Replacements in a minibinder against a sand fly lipid-recognition protein

The target is the MD-2-related lipid-recognition domain-containing protein from Phlebotominae.

Target sequence: MFRYILVGLLAAGISADLMDGITPCPNNVPLPLDVYVYGCDSLPCWVHNGDIVYFEMDFRVERFTQTLKPGVSLILGPLQIPFEIPPEDQDACGGLIGIVRCPLYQDDIARYGLGMKVEAPVSGVTVNLEFWLEDDWGQRVVCYRREQRIDQPRAIGEK

Starting binder, an 86-residue minibinder: NQALFDALFAAFERENRRFRRSPAEARRSGSAGRNRAARKRKAKFLAEFLYATKRRDIDGLRKLADEIAREDPSMAGFARDLRAIL

The predicted pose of the binder on its target:
């Protein structure tokens, strides 16, 4: 019993391997299976305005998906500030890592990577970062939230 | 030149696979503080490299390759690959 429960839990539990502090988006949008934020040991991640934040996530699509578009918002209390995604990153299929490529088929698991330069209008605060991918039907196929601390820009010469 | 950027992305993927594997090695060394700082430096370099590559910033990539070679001996092979491509 205990041995088979552990095996079953490993098989079923591995389907949702999330970093501490990853939280769901509204409207039951699926969570990624895993999120890895580079340079961050625990949430909230600490960066300075002007830094580049890179993350990877593993996600499953629930249906045939031809295209993917990314979206990012910074949430601070009642404010939701959309982050403008540069043209180089607008095609999220181009951000897939490894051999899995668009089009994606039902139950495919893919890994997505995105580097963003932090350009927030505020510093010295912790915001809630919301990230999602939209498919060719305009549906969010994956979405997550995490806390992000954004400090003042680095001083000249500071590493 | 798409062949140039294909080579840059391939170099990134090789070094990124190495980076993603290394947490077990860092834990075994037993120097968590030094290992955390080294991992943050590597993470910063990988993030800056991918960001510059997607923006086709060749001058930035050359400067980054030199900085990596100077600051992280464990990434010397990666820095050498970058300089050979660029």

Every structure and every effect on binding described here is computed, not measured.

Problem 1. The starting binder is our working design, and the mutant is Y51L. Y51, on the binder's second helix, rests against the target's strand residues I52 and K117. Is the mutant predicted to be a better binder? Solution. No, a far poorer one. The model finds no reliable way to place it on the target. Leucine is hydrophobic but shorter than tyrosine and has no flat face, so a reasonable inference is that this site needs a broad ring to cover I52 and the hydrocarbon stem of K117.

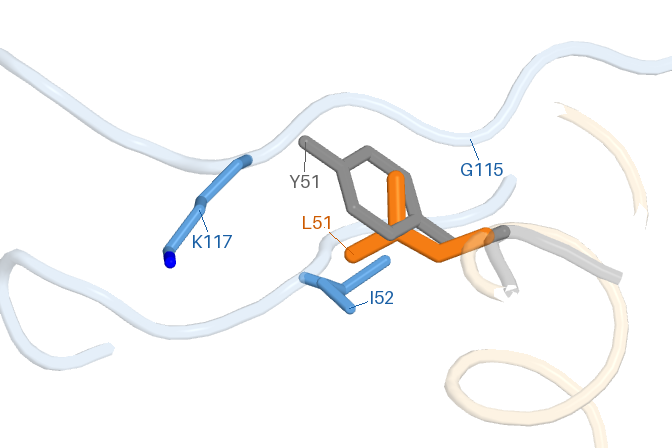
Y51L laid onto the earlier design's pose, with the old side chain in gray, the new one in orange and the target's I52, G115 and K117 in blue. Only one of the repeated predictions is pictured each time, with dashes for its possible hydrogen bonds; only those that persist from model to model count as bonds in the text.

Problem 2. T53, on the binder's second helix, has no consistent contact with the target. Would T53Y make the binder better? Solution. Probably not; the prediction looks much worse. Again no trustworthy bound arrangement emerges, and the contacts do not explain why. A bulky ring here might disturb the packing of the binder's own helices, but that is conjecture.

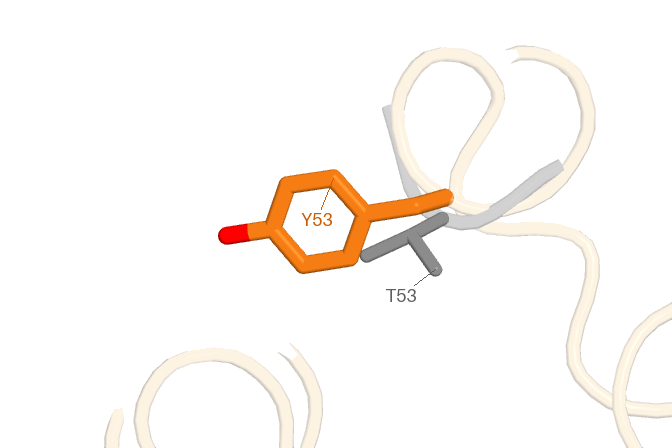
T53Y laid onto the earlier design's pose, with no target residue near enough to be drawn.

Problem 3. A47, in the binder's second helix, only grazes the target's I52 and Y54. Should A47V be considered a downgrade from the working design? Solution. Yes, a large predicted downgrade. Valine does pack against the target's Y38, I52 and Y54, but the binder shifts. Its R55 gains a salt bridge to the target's E88, while its F12 leaves the target's Y54 and its N16 loses a hydrogen bond to the target's E56. The branched side chain probably acts as a wedge where the helix needs to lie close.

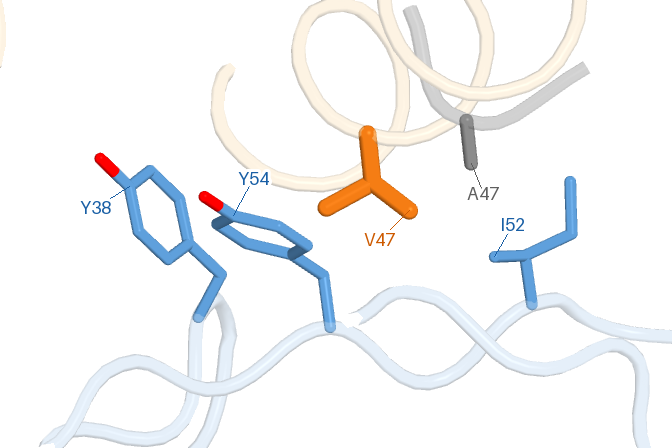
A47V with the target's Y38, I52 and Y54.

Problem 4. The binder's K40, also on the second helix, lies against G39 in a target loop. Could K40F weaken the interaction? Solution. Yes, it is predicted to weaken it greatly. The phenylalanine merely brushes the target's W46 and R154, and the binder moves. On its first helix, F12 and R20 lose their packing on the target's Y54 and Y36, and N16 loses its bond to the target's E56. A rigid ring seems a poor fit where a flexible lysine can follow the loop.

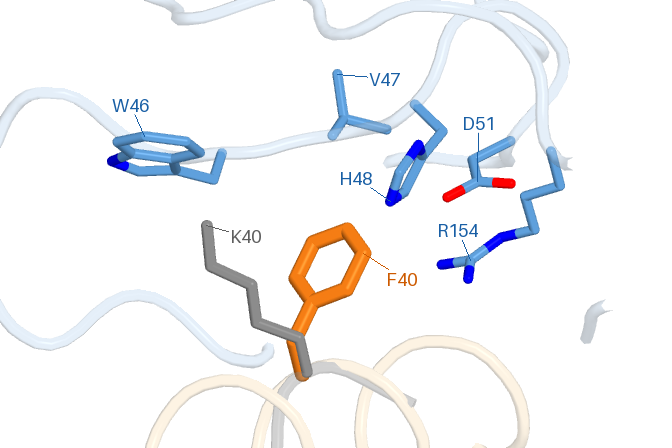
K40F, with the old binder laid onto the new pose, near the target's W46, H48 and R154.

Problem 5. N16, on the binder's first helix, packs against the target's Y38 and hydrogen-bonds to both Y38 and E56. How should we rate N16R: helpful, harmful or neutral? Solution. It is predicted to help, and the mutant becomes the working design. Arginine keeps the packing on Y38 and forms a salt bridge with E56, although it also approaches the target's positively charged R111. The binder's L46 now meets Y38 too. The gain may come from the longer hydrocarbon stem covering more surface, from the charge pair, or from both.

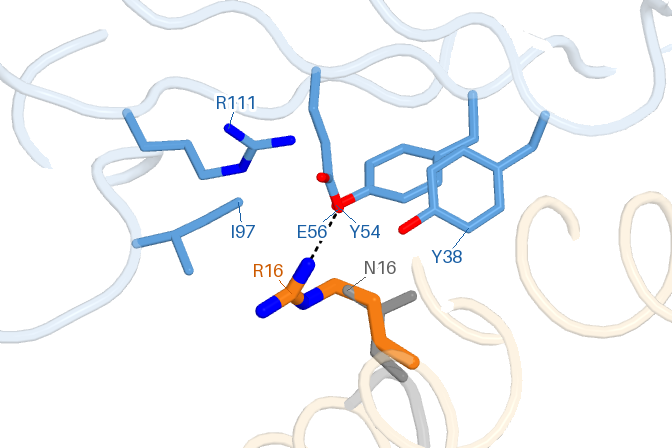
N16R with the target's Y38, Y54, E56 and R111.

Problem 6. L50, on the binder's second helix, sits against the target's Y54. Is the L50W version predicted to be a better binder than the working design? Solution. Yes, it is the better binder in the model, and we carry W50 forward along with R16. Tryptophan holds on to Y54 and extends to the target's L114 and G115, while the binder's R55 picks up the target's P86. Glycine has no side chain, so it probably leaves a flat stretch of strand that the indole can cover and leucine cannot reach.

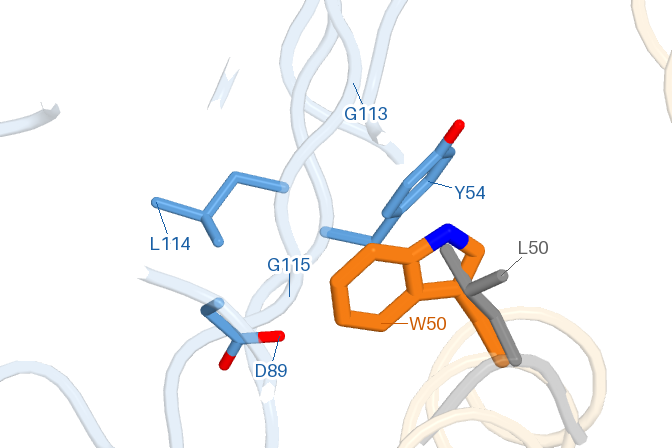
L50W with the target's Y54, D89, L114 and G115.

Problem 7. R55, late in the binder's second helix, packs against the target's P86 and E88 and forms a salt bridge with its D89. Would R55W improve the binder? Solution. Probably not; the computed result looks worse. Tryptophan keeps the packing on P86 and E88, but the salt bridge disappears, and the binder's R20 comes off the target's Y38. This acidic patch appears to want a positive charge, for which bulk is no substitute.

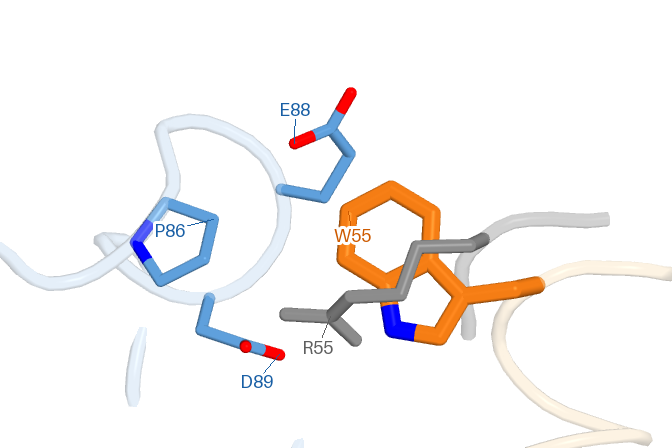
R55W with the target's P86, E88 and D89.

Problem 8. The binder's A43, on the second helix, is tucked against the target's Y38. Does A43E count as a downgrade? Solution. Yes, the prediction is a downgrade. Glutamate packs against the target's Y36 and Y38 and hydrogen-bonds to Y36 and the backbone of G39. However, the binder's F19 loses both tyrosines, and its R16 loses Y38. The longer, charged side chain seems to buy its own contacts at the expense of the first helix.

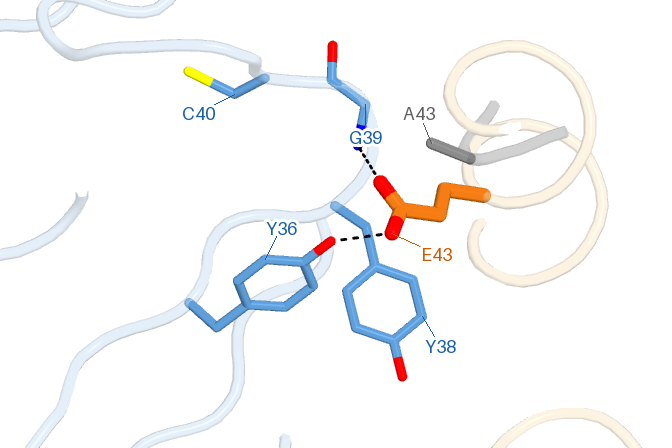
A43E with the target's Y36, Y38 and G39.

Problem 9. This mutant combines F12L, A47G and E48D. In the working design, F12 on the first helix packs against the target's Y54, while on the second helix A47 rests on the target's I52 and E48 just skims it. Could these replacements weaken the interaction? Solution. Yes, they are predicted to weaken it. L12 has no lasting contact, G47 only grazes I52 and Y54, and D48 remains marginal. Losing the aromatic ring could matter, as could putting glycine and aspartate into a helix, since both are poor helix formers. We cannot single out one cause.

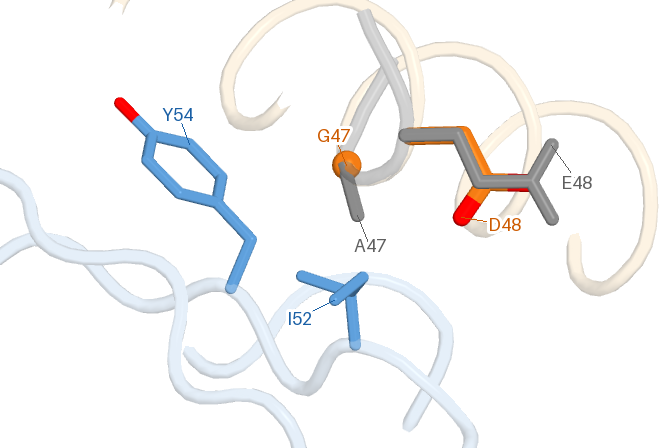
A47G and E48D with the target's I52 and Y54.

Problem 10. Consider F9K, R16I and P23L together, all on the binder's first helix. F9 and P23 make no regular contact with the target. R16 packs against the target's Y38 and pairs with its E56, close to the like charge of its R111. Do the replacements help, hurt or leave things neutral? Solution. They are predicted to help, and all three join W50 in the working design. I16 packs against the target's Y38 and Y54, L23 reaches its Y36, and K9 remains without a steady partner. The binder's R39 trades a hydrogen bond to the target's Y36 for a salt bridge with its D41. Hydrophobic cover of the tyrosines is a plausible reason, though no single replacement can take the credit. Evidently this combination does not need the salt bridge from position 16.

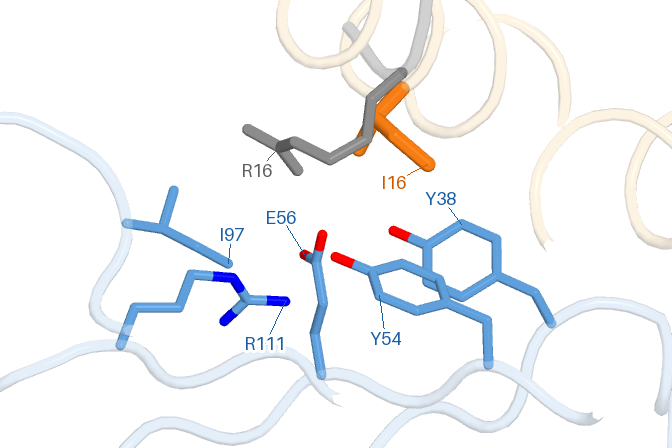
R16I with the target's Y38, Y54, E56 and R111.

Problem 11. The mutant carries F19V, K44Q and E67T, one on each binder helix. F19 lies against the target's Y36 and Y38, K44 hardly reaches its R154, and E67 forms a salt bridge with its K159. Is this predicted to be a better binder? Solution. No, the two are on par, so the working design stays. V19 keeps Y38 but not Y36, Q44 is as peripheral as the lysine, and T67 loses the salt bridge. The binder's K9 gains a hydrogen bond to the backbone of the target's L96. Either the lost contacts matter little or the changes offset one another.

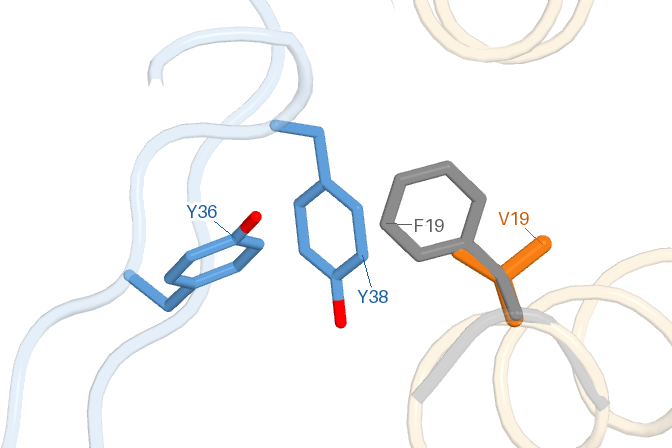
F19V with the target's Y36 and Y38.

Problem 12. R20, on the binder's first helix, packs against the target's Y38 and sits near its similarly charged R111. Would R20Q make the binder better? Solution. Probably not; predicted binding looks about the same, and we keep R20. Glutamine removes the pairing of like charges and hydrogen-bonds to Y38 instead of packing on it. This may be an even trade, or the repulsion may be mild to begin with.

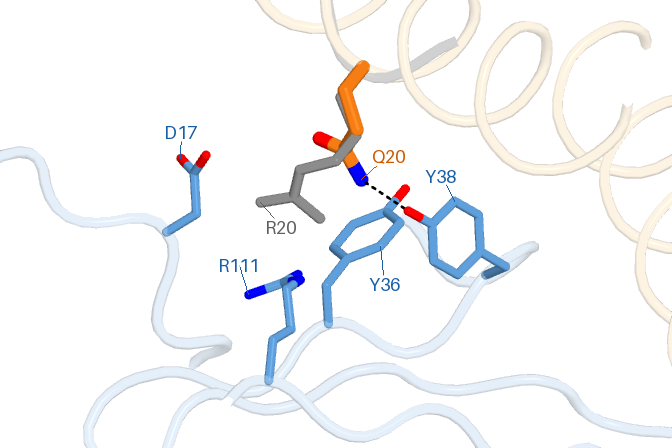
R20Q with the target's Y36, Y38 and R111.

Problem 13. R39, on the binder's second helix, forms a salt bridge with D41 in a target loop. Should we regard R39Q as a downgrade? Solution. No, the model makes it essentially a lateral move, and we do not adopt it. Glutamine finds no stable partner, and the binder's F19 slips off the target's Y36. The bridge may be worth little because the binder's R36 also pairs with D41. Compare R55W, where losing a salt bridge does accompany a poorer prediction.

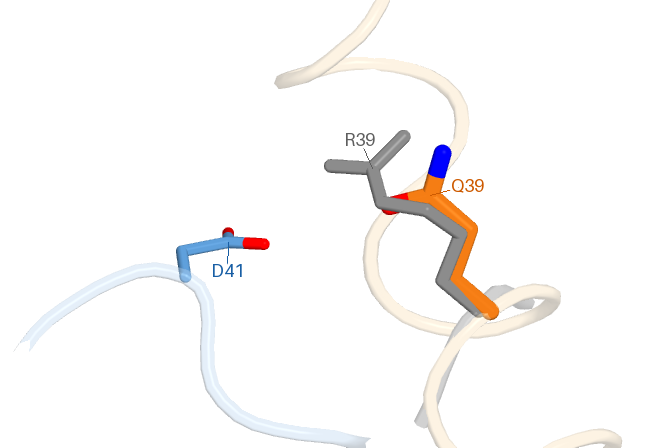
R39Q with the target's D41.

Problem 14. Take R39S, L46F and A47G, all on the binder's second helix. R39 pairs with the target's D41, L46 has no persistent target contact, and A47 rests on the target's I52. Could this mutant weaken the interaction? Solution. Yes, weaker binding is expected. S39 only skims the target's G39, and G47 barely reaches its I52 and Y54. F46 gains packing on the target's Y38, while the binder's R20 loses it. Since R39Q is tolerated, the missing salt bridge is an unlikely sole cause. A47G now appears in two poorer mutants, which makes it a suspect, but neither tests it alone.

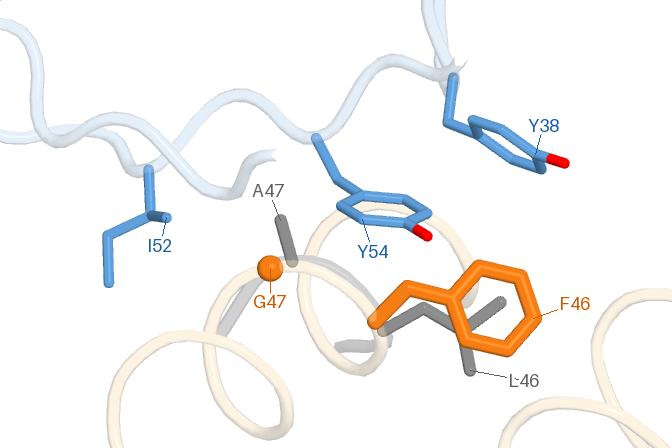
A47G and L46F with the target's Y38, I52 and Y54.

Problem 15. Here the replacements are I16W, A47I and R55I. The binder's I16 packs against the target's Y38 and Y54, A47 against its I52, and R55 against its E88 while pairing with D89. Is the combination helpful, harmful or neutral? Solution. It is predicted to hurt badly, with no credible bound pose. A47I recalls the crowding inferred for A47V, and R55I removes the same charge as R55W. Tryptophan may also be too large at position 16, but this mutant cannot tell us.

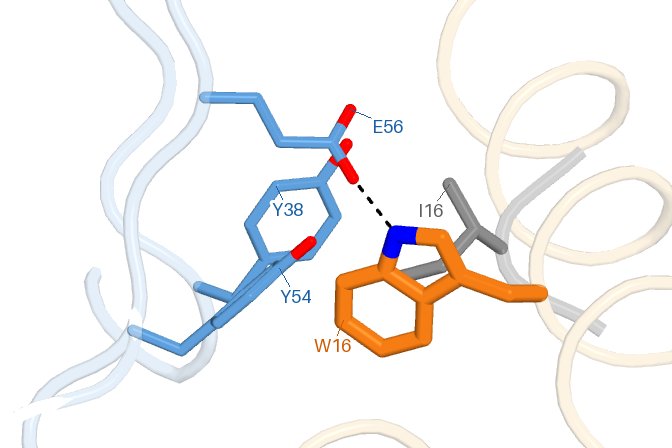
I16W with the target's Y38, Y54 and E56.

Problem 16. The binder's Y51 still rests against the target's I52 and K117. Is the Y51W version predicted to be a better binder? Solution. No, they are about level, and Y51 stays. Tryptophan retains both contacts and spreads onto the target's G115 and M116 with no clear benefit. Taken with Y51L, this suggests that the site needs an aromatic face and that tyrosine already supplies enough.

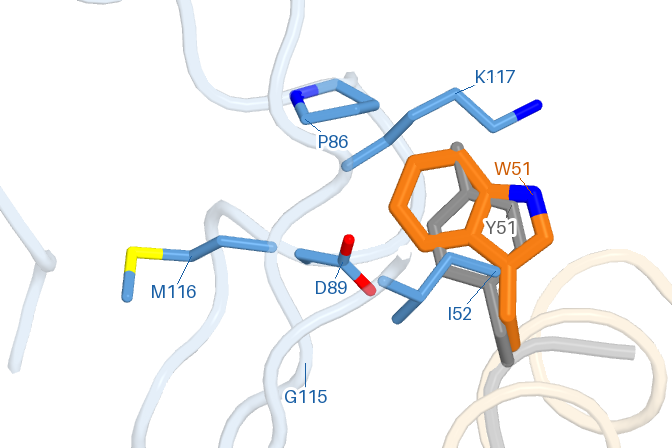
Y51W with the target's I52, G115, M116 and K117.

Problem 17. This mutant combines R39Y, E48G and R55F on the binder's second helix. R39 pairs with the target's D41, E48 only brushes its I52, and R55 packs against its E88 and pairs with D89. Would these replacements make the binder better? Solution. Probably not; the prediction looks far worse, and the model cannot settle on a pose. Neither aromatic ring can form the salt bridge it replaces, and glycine may loosen the helix. The result fits the earlier losses of R55, though the blame cannot be divided.

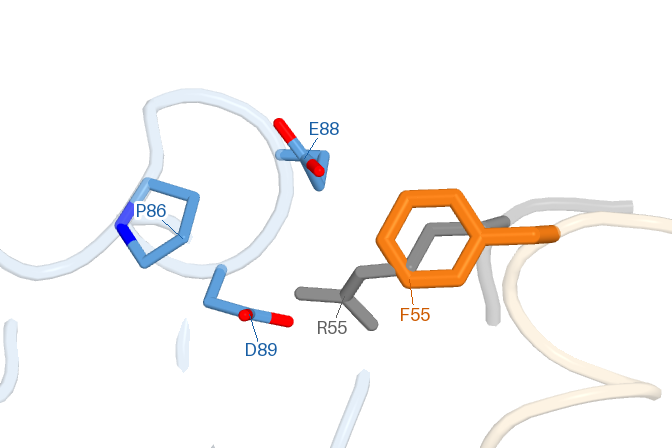
R55F with the target's P86, E88 and D89.

The best design overall is the mutant of Problem 10, which differs from the start by F9K, N16I, P23L and L50W. It is predicted to bind far better than the starting binder, with a confidently modelled interface.

Final sequence: NQALFDALKAAFEREIRRFRRSLAEARRSGSAGRNRAARKRKAKFLAEFWYATKRRDIDGLRKLADEIAREDPSMAGFARDLRAIL

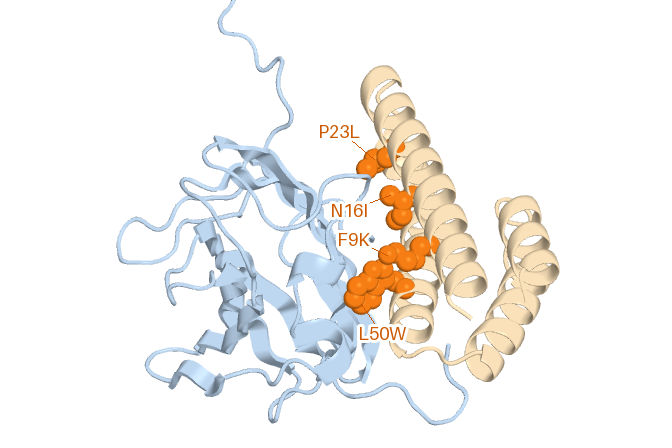
The whole final complex, with the target in pale blue, the binder in pale orange and the side chains that differ from the start as orange spheres.

What does this target want from a binder? The predictions favor hydrophobic cover of its Y36, Y38 and Y54, supplied by the binder's F12, I16, F19 and L23, although valine at 19 is tolerated in one combination. On the second helix they favor tryptophan at 50, reaching the target's L114 and G115, and tyrosine or tryptophan at 51, against its I52 and K117. They also favor alanine at 43 and 47, where the helix lies close, and arginine at 55, facing the target's E88 and D89. Binder positions 20 and 39 accept glutamine, so their charges appear optional.

The predictions disfavor a larger side chain at binder position 43 or 47, leucine at 51, an aromatic ring at 40 or 53, and loss of the positive charge at 55. With less certainty, they also disfavor glycine within the second helix. A new contact is most promising when it leaves the existing packing on the target's tyrosines in place.